# Nanobody replacements against uroporphyrin-III C-methyltransferase

A loop aspartate, set between two leucines, marks this site on the target, uroporphyrin-III C-methyltransferase. Around it lie a strand phenylalanine, two loop tryptophans and a helix face carrying histidine and leucine. All structures and binding effects described here came from a predictive model, and none was measured at the bench.

Target sequence: MSMITIKRVYSDPEDADGFRVLVDRIWPRGMSKENAKLDLWMKDVAPSNELRKWFSHDPDKWDEFKTRYLKELEDKKELITHLKSLEYTNKTLTLIYSARDEKHNNAVVLRELLNKTLGD

Starting nanobody: EVQLVESGGGLVQPGGSLRLSCAASGFTFSDYLMSWVRQAPGKGLEWIGTIFLRGGKLYNPSLKSLVTISRDNSKNTLYLQMNSLRAEDTATYYCAAADFGYSFSLVGNFDYWGQGTTVTVSS

This is the structural model for those sequences.
Amino acid sequence: MSMITIKRVYSDPEDADGFRVLVDRIWPRGMSKENAKLDLWMKDVAPSNELRKWFSHDPDKWDEFKTRYLKELEDKKELITHLKSLEYTNKTLTLIYSARDEKHNNAVVLRELLNKTLGD
Amino acid sequence: EVQLVESGGGLVQPGGSLRLSCAASGFTFSDYLMSWVRQAPGKGLEWIGTIFLRGGKLYNPSLKSLVTISRDNSKNTLYLQMNSLRAEDTATYYCAAADFGYSFSLVGNFDYWGQGTTVTVSS
Repeated sequence: MSMITIKRVYSDPEDADGFRVLVDRIWPRGMSKENAKLDLWMKDVAPSNELRKWFSHDPDKWDEFKTRYLKELEDKKELITHLKSLEYTNKTLTLIYSARDEKHNNAVVLRELLNKTLGD
Repeated sequence: EVQLVESGGGLVQPGGSLRLSCAASGFTFSDYLMSWVRQAPGKGLEWIGTIFLRGGKLYNPSLKSLVTISRDNSKNTLYLQMNSLRAEDTATYYCAAADFGYSFSLVGNFDYWGQGTTVTVSS
């Protein structure tokens, strides 16, 4: 059994997190590499700078953000395949994000997509 | 000066096993993801697998049943265990290192490369 979870980078790392991958384009403010305890920073899977700036974590833009981010991810199938392989190989994949809004962020969208994607 | 030095190559019979080592120096080994890549005579580079900072792994699907990658950060050493070797596994085997910020293809964006060690599977 494998699973995909999400966790804010400022929350305490746990062994149960398994493989921890940062999916933001910008490094989290105030976080050291040592304290983040990340296995990988996959910045190219994150929303484009243009999309990130437009969204600005505005909940009123959430539905359109999801649509536009999913559209961007259609061009990043190799990265999605790598994430699925990491999930299956490591049993738990935790998508790490920095946004304060735990319901309206890129990791939520990415987890939803990955859960619909068949592994190899 | 950064160095990656592979060792443990040589001649092995089909069906045999071999363990390769890659000794690293000149950089903070524990901060880098480490990969094995091979090149058969007359062929292009083929990615074997990657081991990440905290021991997570990703393998080439066509090779995953034949290989195991491990690392020992206290010895600055990367390992490749290969089993059930076949003639088609004859190649030069390279270790490679990249910063954990993943913005590269699995073969193309390594910061450091070793010189390679040759494995010949023959009988």

Numbering is sequential along each chain and follows no antibody scheme. In the starting binder, Arg54 of CDR2 formed a salt bridge with the target's aspartate, Asp39, while Phe52 and Leu58 covered nearby hydrophobic surface. CDR3 placed Phe100 against target Trp27 and Trp41. Each step was made on, and compared with, the best design so far, called the reference.

## Step 1: K57R and Y102M

K57R with Y102M left predicted binding about the same, and neither was kept. Binder residue 57 hydrogen-bonded to target Asn90 through its backbone, which arginine could do as well as lysine. In CDR3, both Tyr102 and Met102 only grazed target Trp41 and Lys43.

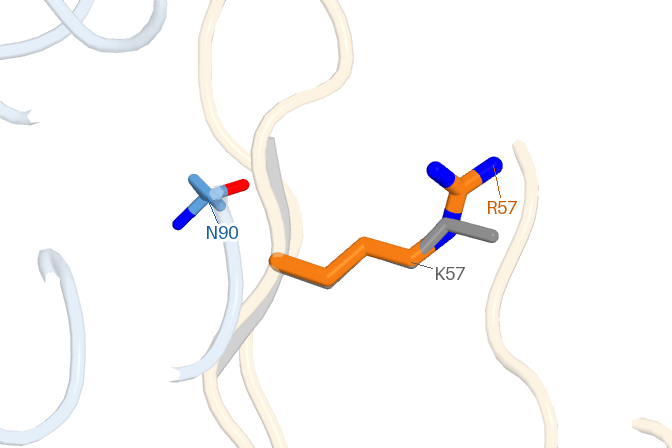
K57R beside target Asn90, with the old side chain gray, the new one orange and the target blue. In every panel, a dashed line is a polar contact in that particular model; some don't hold up in repeat predictions, and the text doesn't count them.

## Step 2: F52Y and G56H

F52Y and G56H greatly improved predicted binding, giving a new reference. Binder Tyr52 retained the packing on target Phe19, Asp39, Leu40 and Leu86 and, with its added hydroxyl, reached and hydrogen-bonded to His82. Binder His56 put a ring where glycine had offered almost nothing, lying against target Phe19, Asp39 and Asn90 and hydrogen-bonding to Asp39. This step alone could not divide the credit.

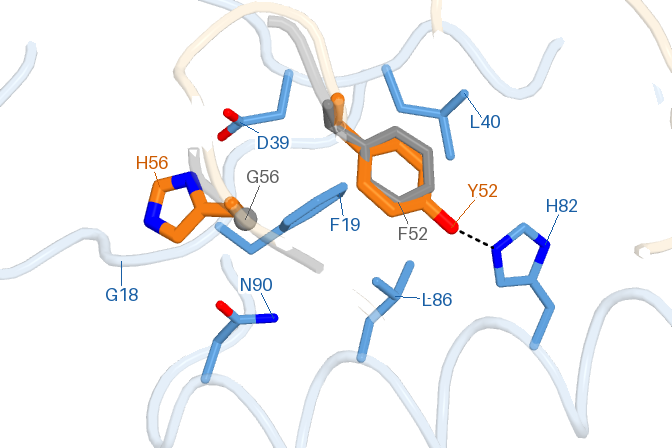
F52Y and G56H among target Phe19, Asp39, Leu40, His82, Leu86 and Asn90.

## Step 3: Y52D and G101D

Y52D with G101D was expected to hurt badly and was dropped. The binder could no longer be placed reliably, so no new contacts could be read. Plausibly, trading the Tyr52 ring for a short acid beside target Asp39 removed packing and added repulsion, although the CDR3 replacement may also have contributed.

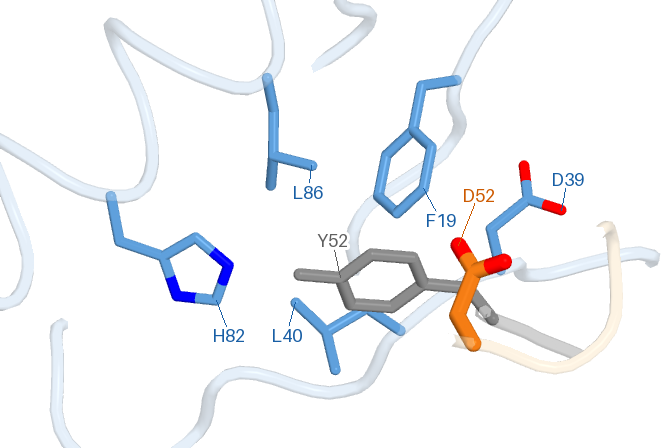
Y52D with target Phe19, Asp39, Leu40, His82 and Leu86.

## Step 4: F100S

Predicted binding was essentially unchanged by F100S, and the reference stood. Binder Phe100 had rested on target Trp27, Lys33, Leu38 and Trp41, with a backbone-to-backbone hydrogen bond to Trp41. Serine merely brushed Leu40, Trp41 and Lys43 of the target, and binder Arg54, Ser103 and Leu106 lost interactions too. The contacts do not explain why such losses cost so little.

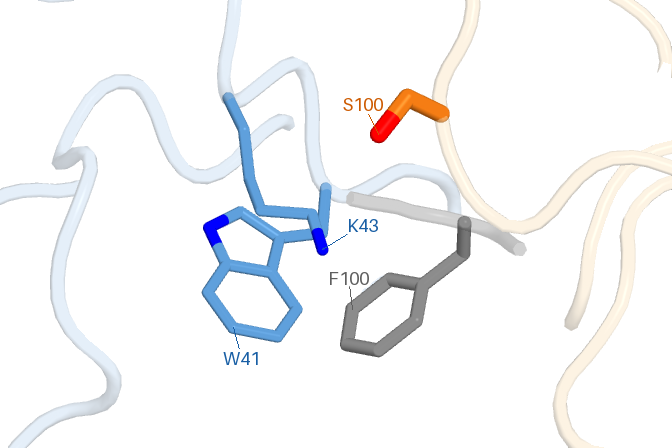
F100S near target Trp41 and Lys43, with the old binder laid onto the new pose.

## Step 5: L58F and F104L

L58F and F104L sharply reduced predicted binding and were discarded. Binder Phe58 kept leucine's contacts with target Ser85 and Leu86 and extended to His82, while Tyr52 lost its packing on that histidine. Binder residue 104 exchanged packing on His82 for a backbone hydrogen bond to it. Disturbed packing around the histidine is a likely cause, but either replacement could have been responsible.

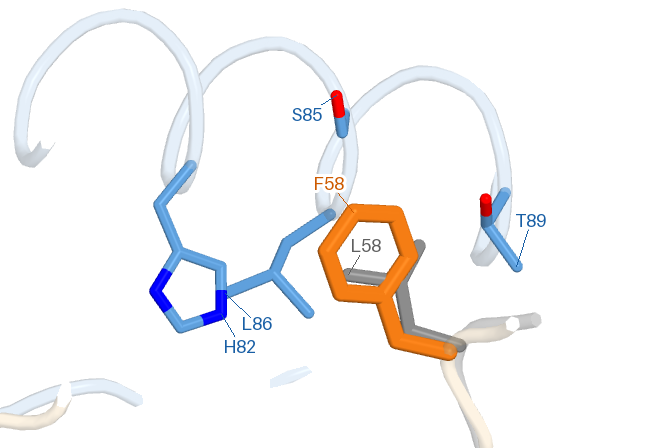
L58F beside target His82, Ser85, Leu86 and Thr89.

## Step 6: H56F

H56F was expected to help and entered the reference. Binder Phe56 gave up histidine's hydrogen bond to target Asp39 but still covered Phe19, Asp39 and Asn90, and now Gly18 as well. In CDR1, Asp31 also came against target Lys33. Ring packing apparently mattered more on this patch than the polar contact did.

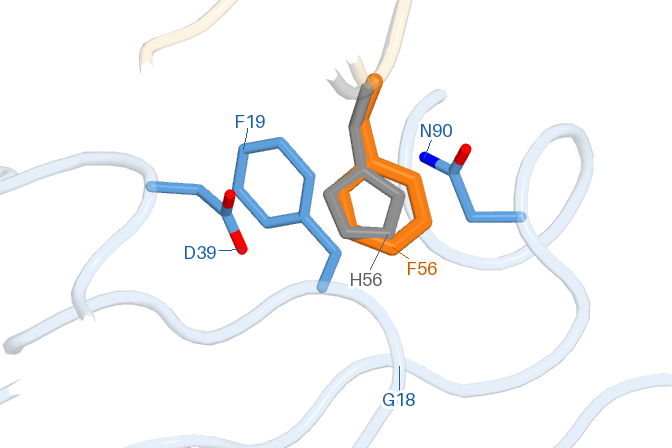
H56F with target Gly18, Phe19, Asp39 and Asn90.

## Step 7: Y102I

Y102I made no appreciable difference to predicted binding, so tyrosine stayed. Either side chain only skimmed target Trp41, suggesting that this CDR3 position lay too far out for its chemistry to count for much.

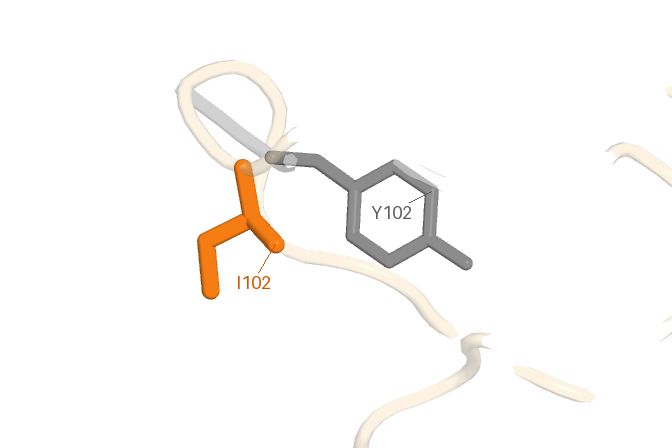
Y102I, with no target residue close enough to be drawn.

## Step 8: Y52F

With Y52F, predicted binding fell steeply, and Tyr52 was retained. Phenylalanine still lay against target Phe19, Leu40 and Leu86 and also met Asp39, but it neither packed on nor hydrogen-bonded to His82. Elsewhere, binder Phe104 gained contact with target Leu40, and binder Asp31 lost its packing on Lys33. Since only a hydroxyl had been removed, the result pointed to its bond with target His82 as a major contribution.

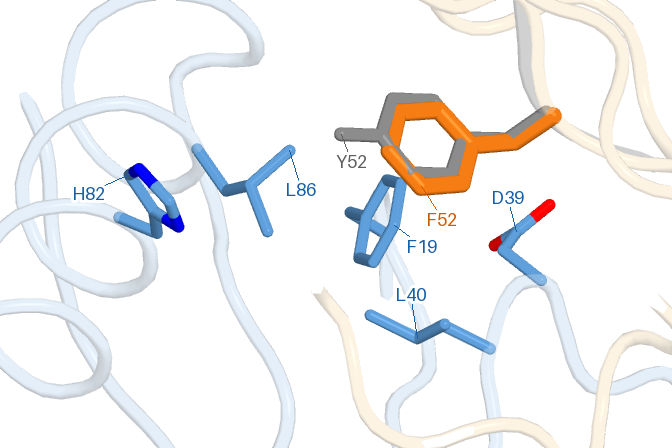
Y52F among target Phe19, Asp39, Leu40, His82 and Leu86.

## Step 9: G101I and Y102V

G101I with Y102V was expected to hurt and was not adopted. The backbone of binder Gly101 had hydrogen-bonded to target Lys43, whereas Ile101 leaned on Trp41 instead. Binder Val102 stayed as peripheral as tyrosine. Because position 102 had tolerated other replacements, the branched isoleucine was the likelier cause, perhaps by restricting the loop's shape.

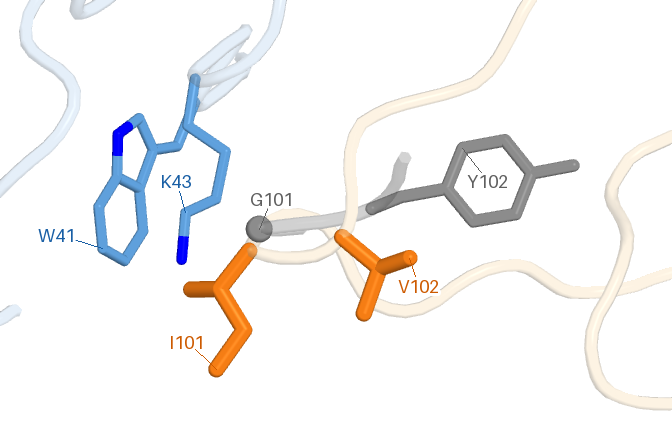
G101I and Y102V near target Trp41 and Lys43.

## Step 10: L33V and G101S

After L33V and G101S, predicted binding was about level, and the reference remained. In CDR1, Val33 scarcely reached target Asp39 and Leu40, much like leucine. Binder Ser101 also traded the bond to target Lys43 for packing on Trp41, so losing that bond did not seem enough to explain the previous result.

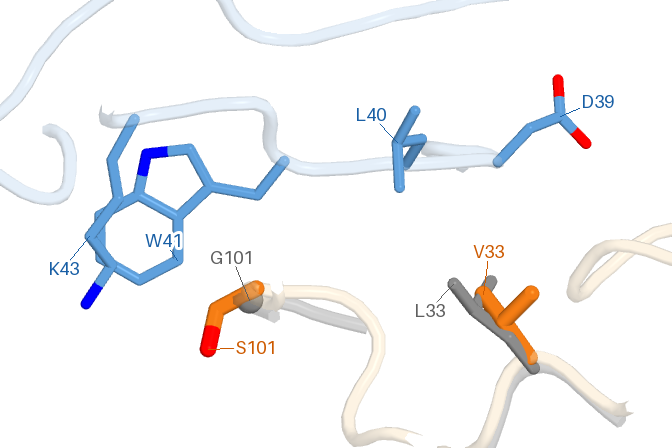
G101S and L33V with target Asp39, Leu40, Trp41 and Lys43.

## Step 11: Y52F and F100L

Y52F combined with F100L greatly reduced predicted binding, and both were set aside. Binder Phe52 again lost target His82. Binder Leu100 preserved the backbone bond to target Trp41 and most of the packing, exchanging Lys33 for Asp39. The salt bridge from binder Asp31 to target Lys33 disappeared, as did the bond from Gly101 to target Lys43. Y52F had been very costly alone, so little could be concluded about leucine.

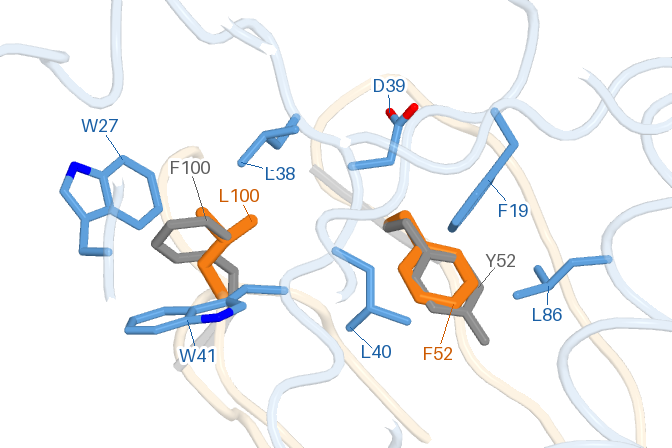
F100L and Y52F among target Phe19, Trp27, Leu38, Leu40, Trp41 and Leu86.

## Step 12: L33I and K57T

Predicted binding improved with L33I and K57T, and both were carried forward. Binder Ile33 settled against target Leu40, which leucine had hardly reached, and binder Tyr52 regained packing on Asp39. Thr57, like the lysine before it, made only glancing contact with target Thr89 and Asn90. The contacts suggested a better hydrophobic fit for isoleucine, though neither replacement was tested alone.

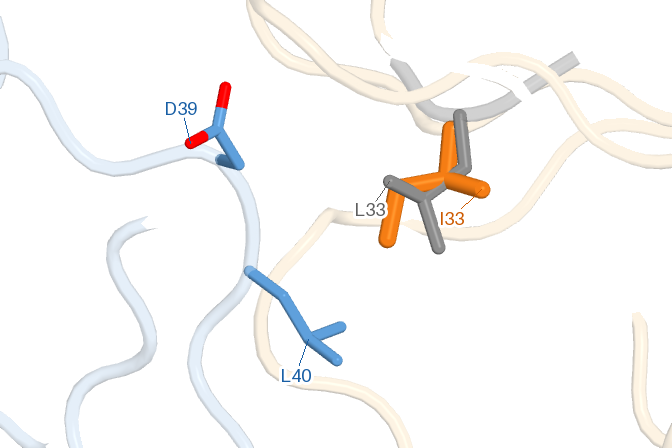
L33I beside target Asp39 and Leu40.

## Step 13: F56Y and S103L

F56Y with S103L was expected neither to help nor to hurt, and the reference was kept. Binder Tyr56 preserved the ring packing and added a hydrogen bond to the backbone of target Gly18. Leu103 lost serine's bond to target Asp44, and neighbouring CDR3 contacts shifted: Tyr102 replaced Gly101 as the partner of target Lys43, and Phe104 moved from target His82 to Asp44. The effects may have been small or may have cancelled.

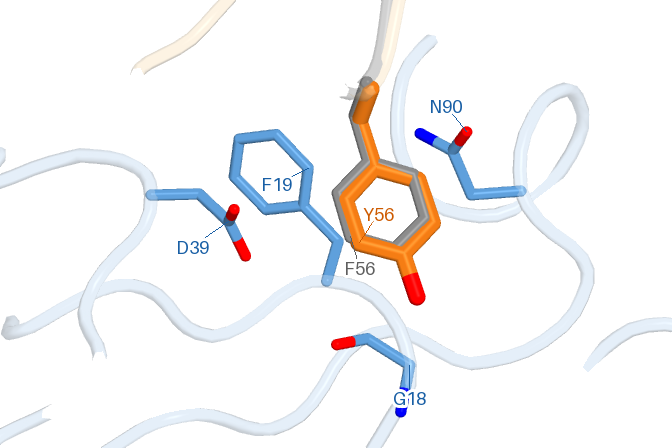
F56Y with target Gly18, Phe19, Asp39 and Asn90.

## Step 14: D31N and Y52Q

A large drop in predicted binding followed D31N and Y52Q, so neither was retained. No dependable model of the complex emerged. Neutral Asn31 could not reproduce the binder's salt bridge to target Lys33, and Gln52, though able to hydrogen-bond, lacked a ring to cover target Phe19, Leu40 and Leu86. Earlier results made position 52 the stronger suspect.

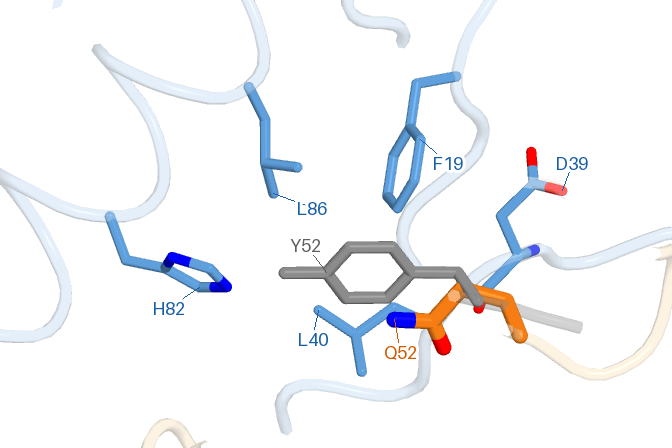
Y52Q with target Phe19, Asp39, Leu40, His82 and Leu86.

## Step 15: F56T and S103Q

F56T and S103Q were expected to hurt severely and were left behind. Binder Thr56 hydrogen-bonded to target Asn90 but packed only on Phe19, a fraction of the surface the ring had covered. Binder Gln103 lost the bond to target Asp44. That loss had been tolerated in step 13, so the missing ring probably mattered more.

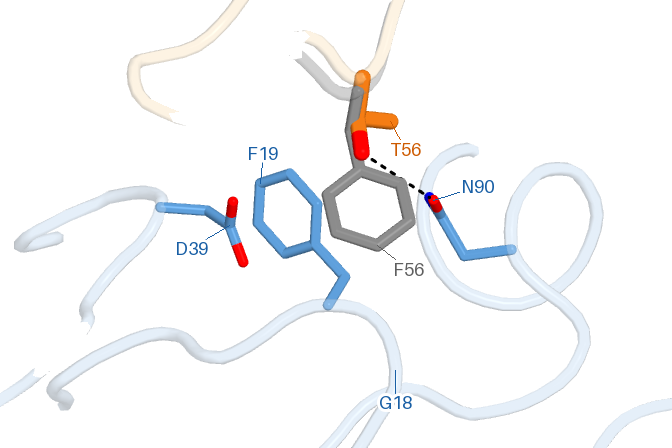
F56T beside target Gly18, Phe19, Asp39 and Asn90.

## Step 16: L58S and S103R

L58S with S103R reduced predicted binding, leaving the reference in place. Binder Leu58 had lain on target Ser85 and Leu86, while the small, polar serine hardly reached Leu86. Binder Arg103 touched target Asp44 without the former hydrogen bond. Ile33 and Tyr52 also lost packing on target Leu40 and His82, respectively. Leucine may have helped seat the binder against the helix, but its role was not isolated.

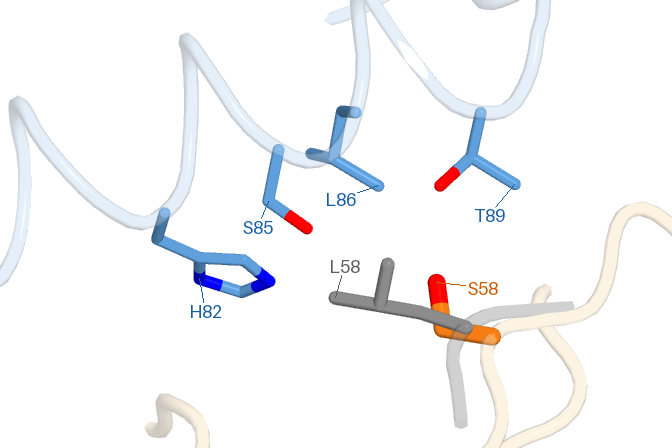
L58S near target His82, Ser85, Leu86 and Thr89.

## Step 17: G101T and S103L

Predicted binding was reduced by G101T with S103L, and the pair was rejected. Binder Thr101 rested on target Trp41 in place of the bond to Lys43. Leu103 gave up the bond to target Asp44, and Phe104 left target His82. As S103L had appeared in a neutral pair, suspicion fell on threonine, which, like isoleucine and unlike serine, branches next to the backbone.

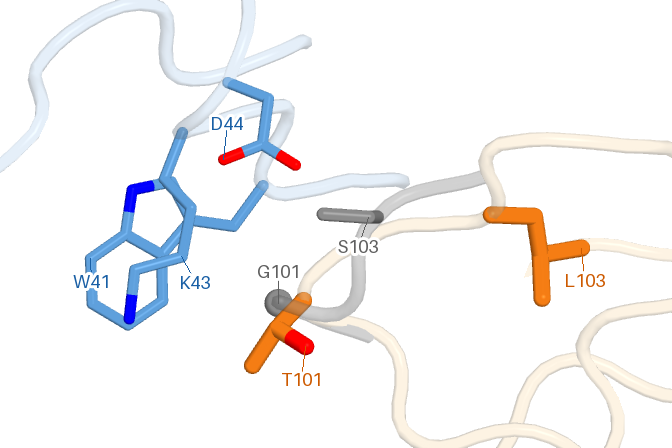
G101T and S103L with target Trp41, Lys43 and Asp44.

## Step 18: Y52W and F56Q

Y52W and F56Q cut predicted binding heavily and were not kept. The binder's placement became too uncertain to assign contacts. Tryptophan may have been too bulky for the space between target Phe19 and His82, and it lacked tyrosine's hydroxyl, while glutamine removed the ring at binder position 56. Their effects could not be separated.

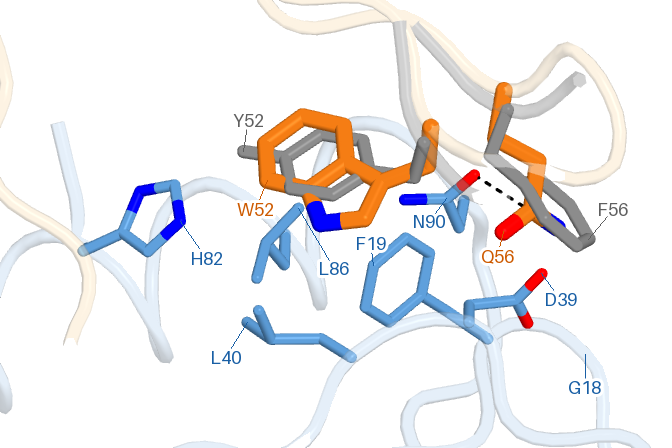
Y52W and F56Q among target Gly18, Phe19, Asp39, Leu40, His82, Leu86 and Asn90.

## The design with L33I, F52Y, G56F and K57T

The best design overall was the reference set in step 12, which differed from the start by L33I, F52Y, G56F (by way of histidine) and K57T. Its predicted binding was greatly improved over the start, and its interface was modelled with confidence.

Final nanobody: EVQLVESGGGLVQPGGSLRLSCAASGFTFSDYIMSWVRQAPGKGLEWIGTIYLRGFTLYNPSLKSLVTISRDNSKNTLYLQMNSLRAEDTATYYCAAADFGYSFSLVGNFDYWGQGTTVTVSS

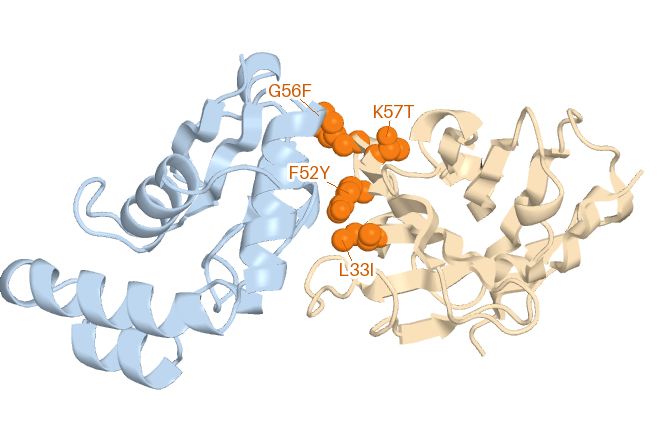
The whole final complex, with the target pale blue, the binder pale orange and the side chains that differ from the start as orange spheres.

## What this target wants from a binder

The predictions favored an interface carried by CDR2. Their clearest preference was tyrosine at binder position 52, with its ring on target Phe19, Leu40 and Leu86 and its hydroxyl at His82. Position 56 did best with phenylalanine or tyrosine spread over target Gly18, Phe19, Asp39 and Asn90. On the evidence of paired replacements, leucine suited position 58 against the helix, and isoleucine at 33, introduced with Thr57, suited target Leu40. Binder Arg54 and Asp31 formed salt bridges with target Asp39 and Lys33, but the former was never varied and the latter never varied alone.

CDR3 appeared more forgiving. Position 100 accepted serine despite phenylalanine's broad contacts, position 102 tolerated isoleucine and methionine, and position 101 favored glycine or serine. The predictions argued against any tested departure from Tyr52 and, less directly, against small or flexible polar residues at 56, a larger ring or a small polar residue at 58, and side chains branched near the backbone at 101.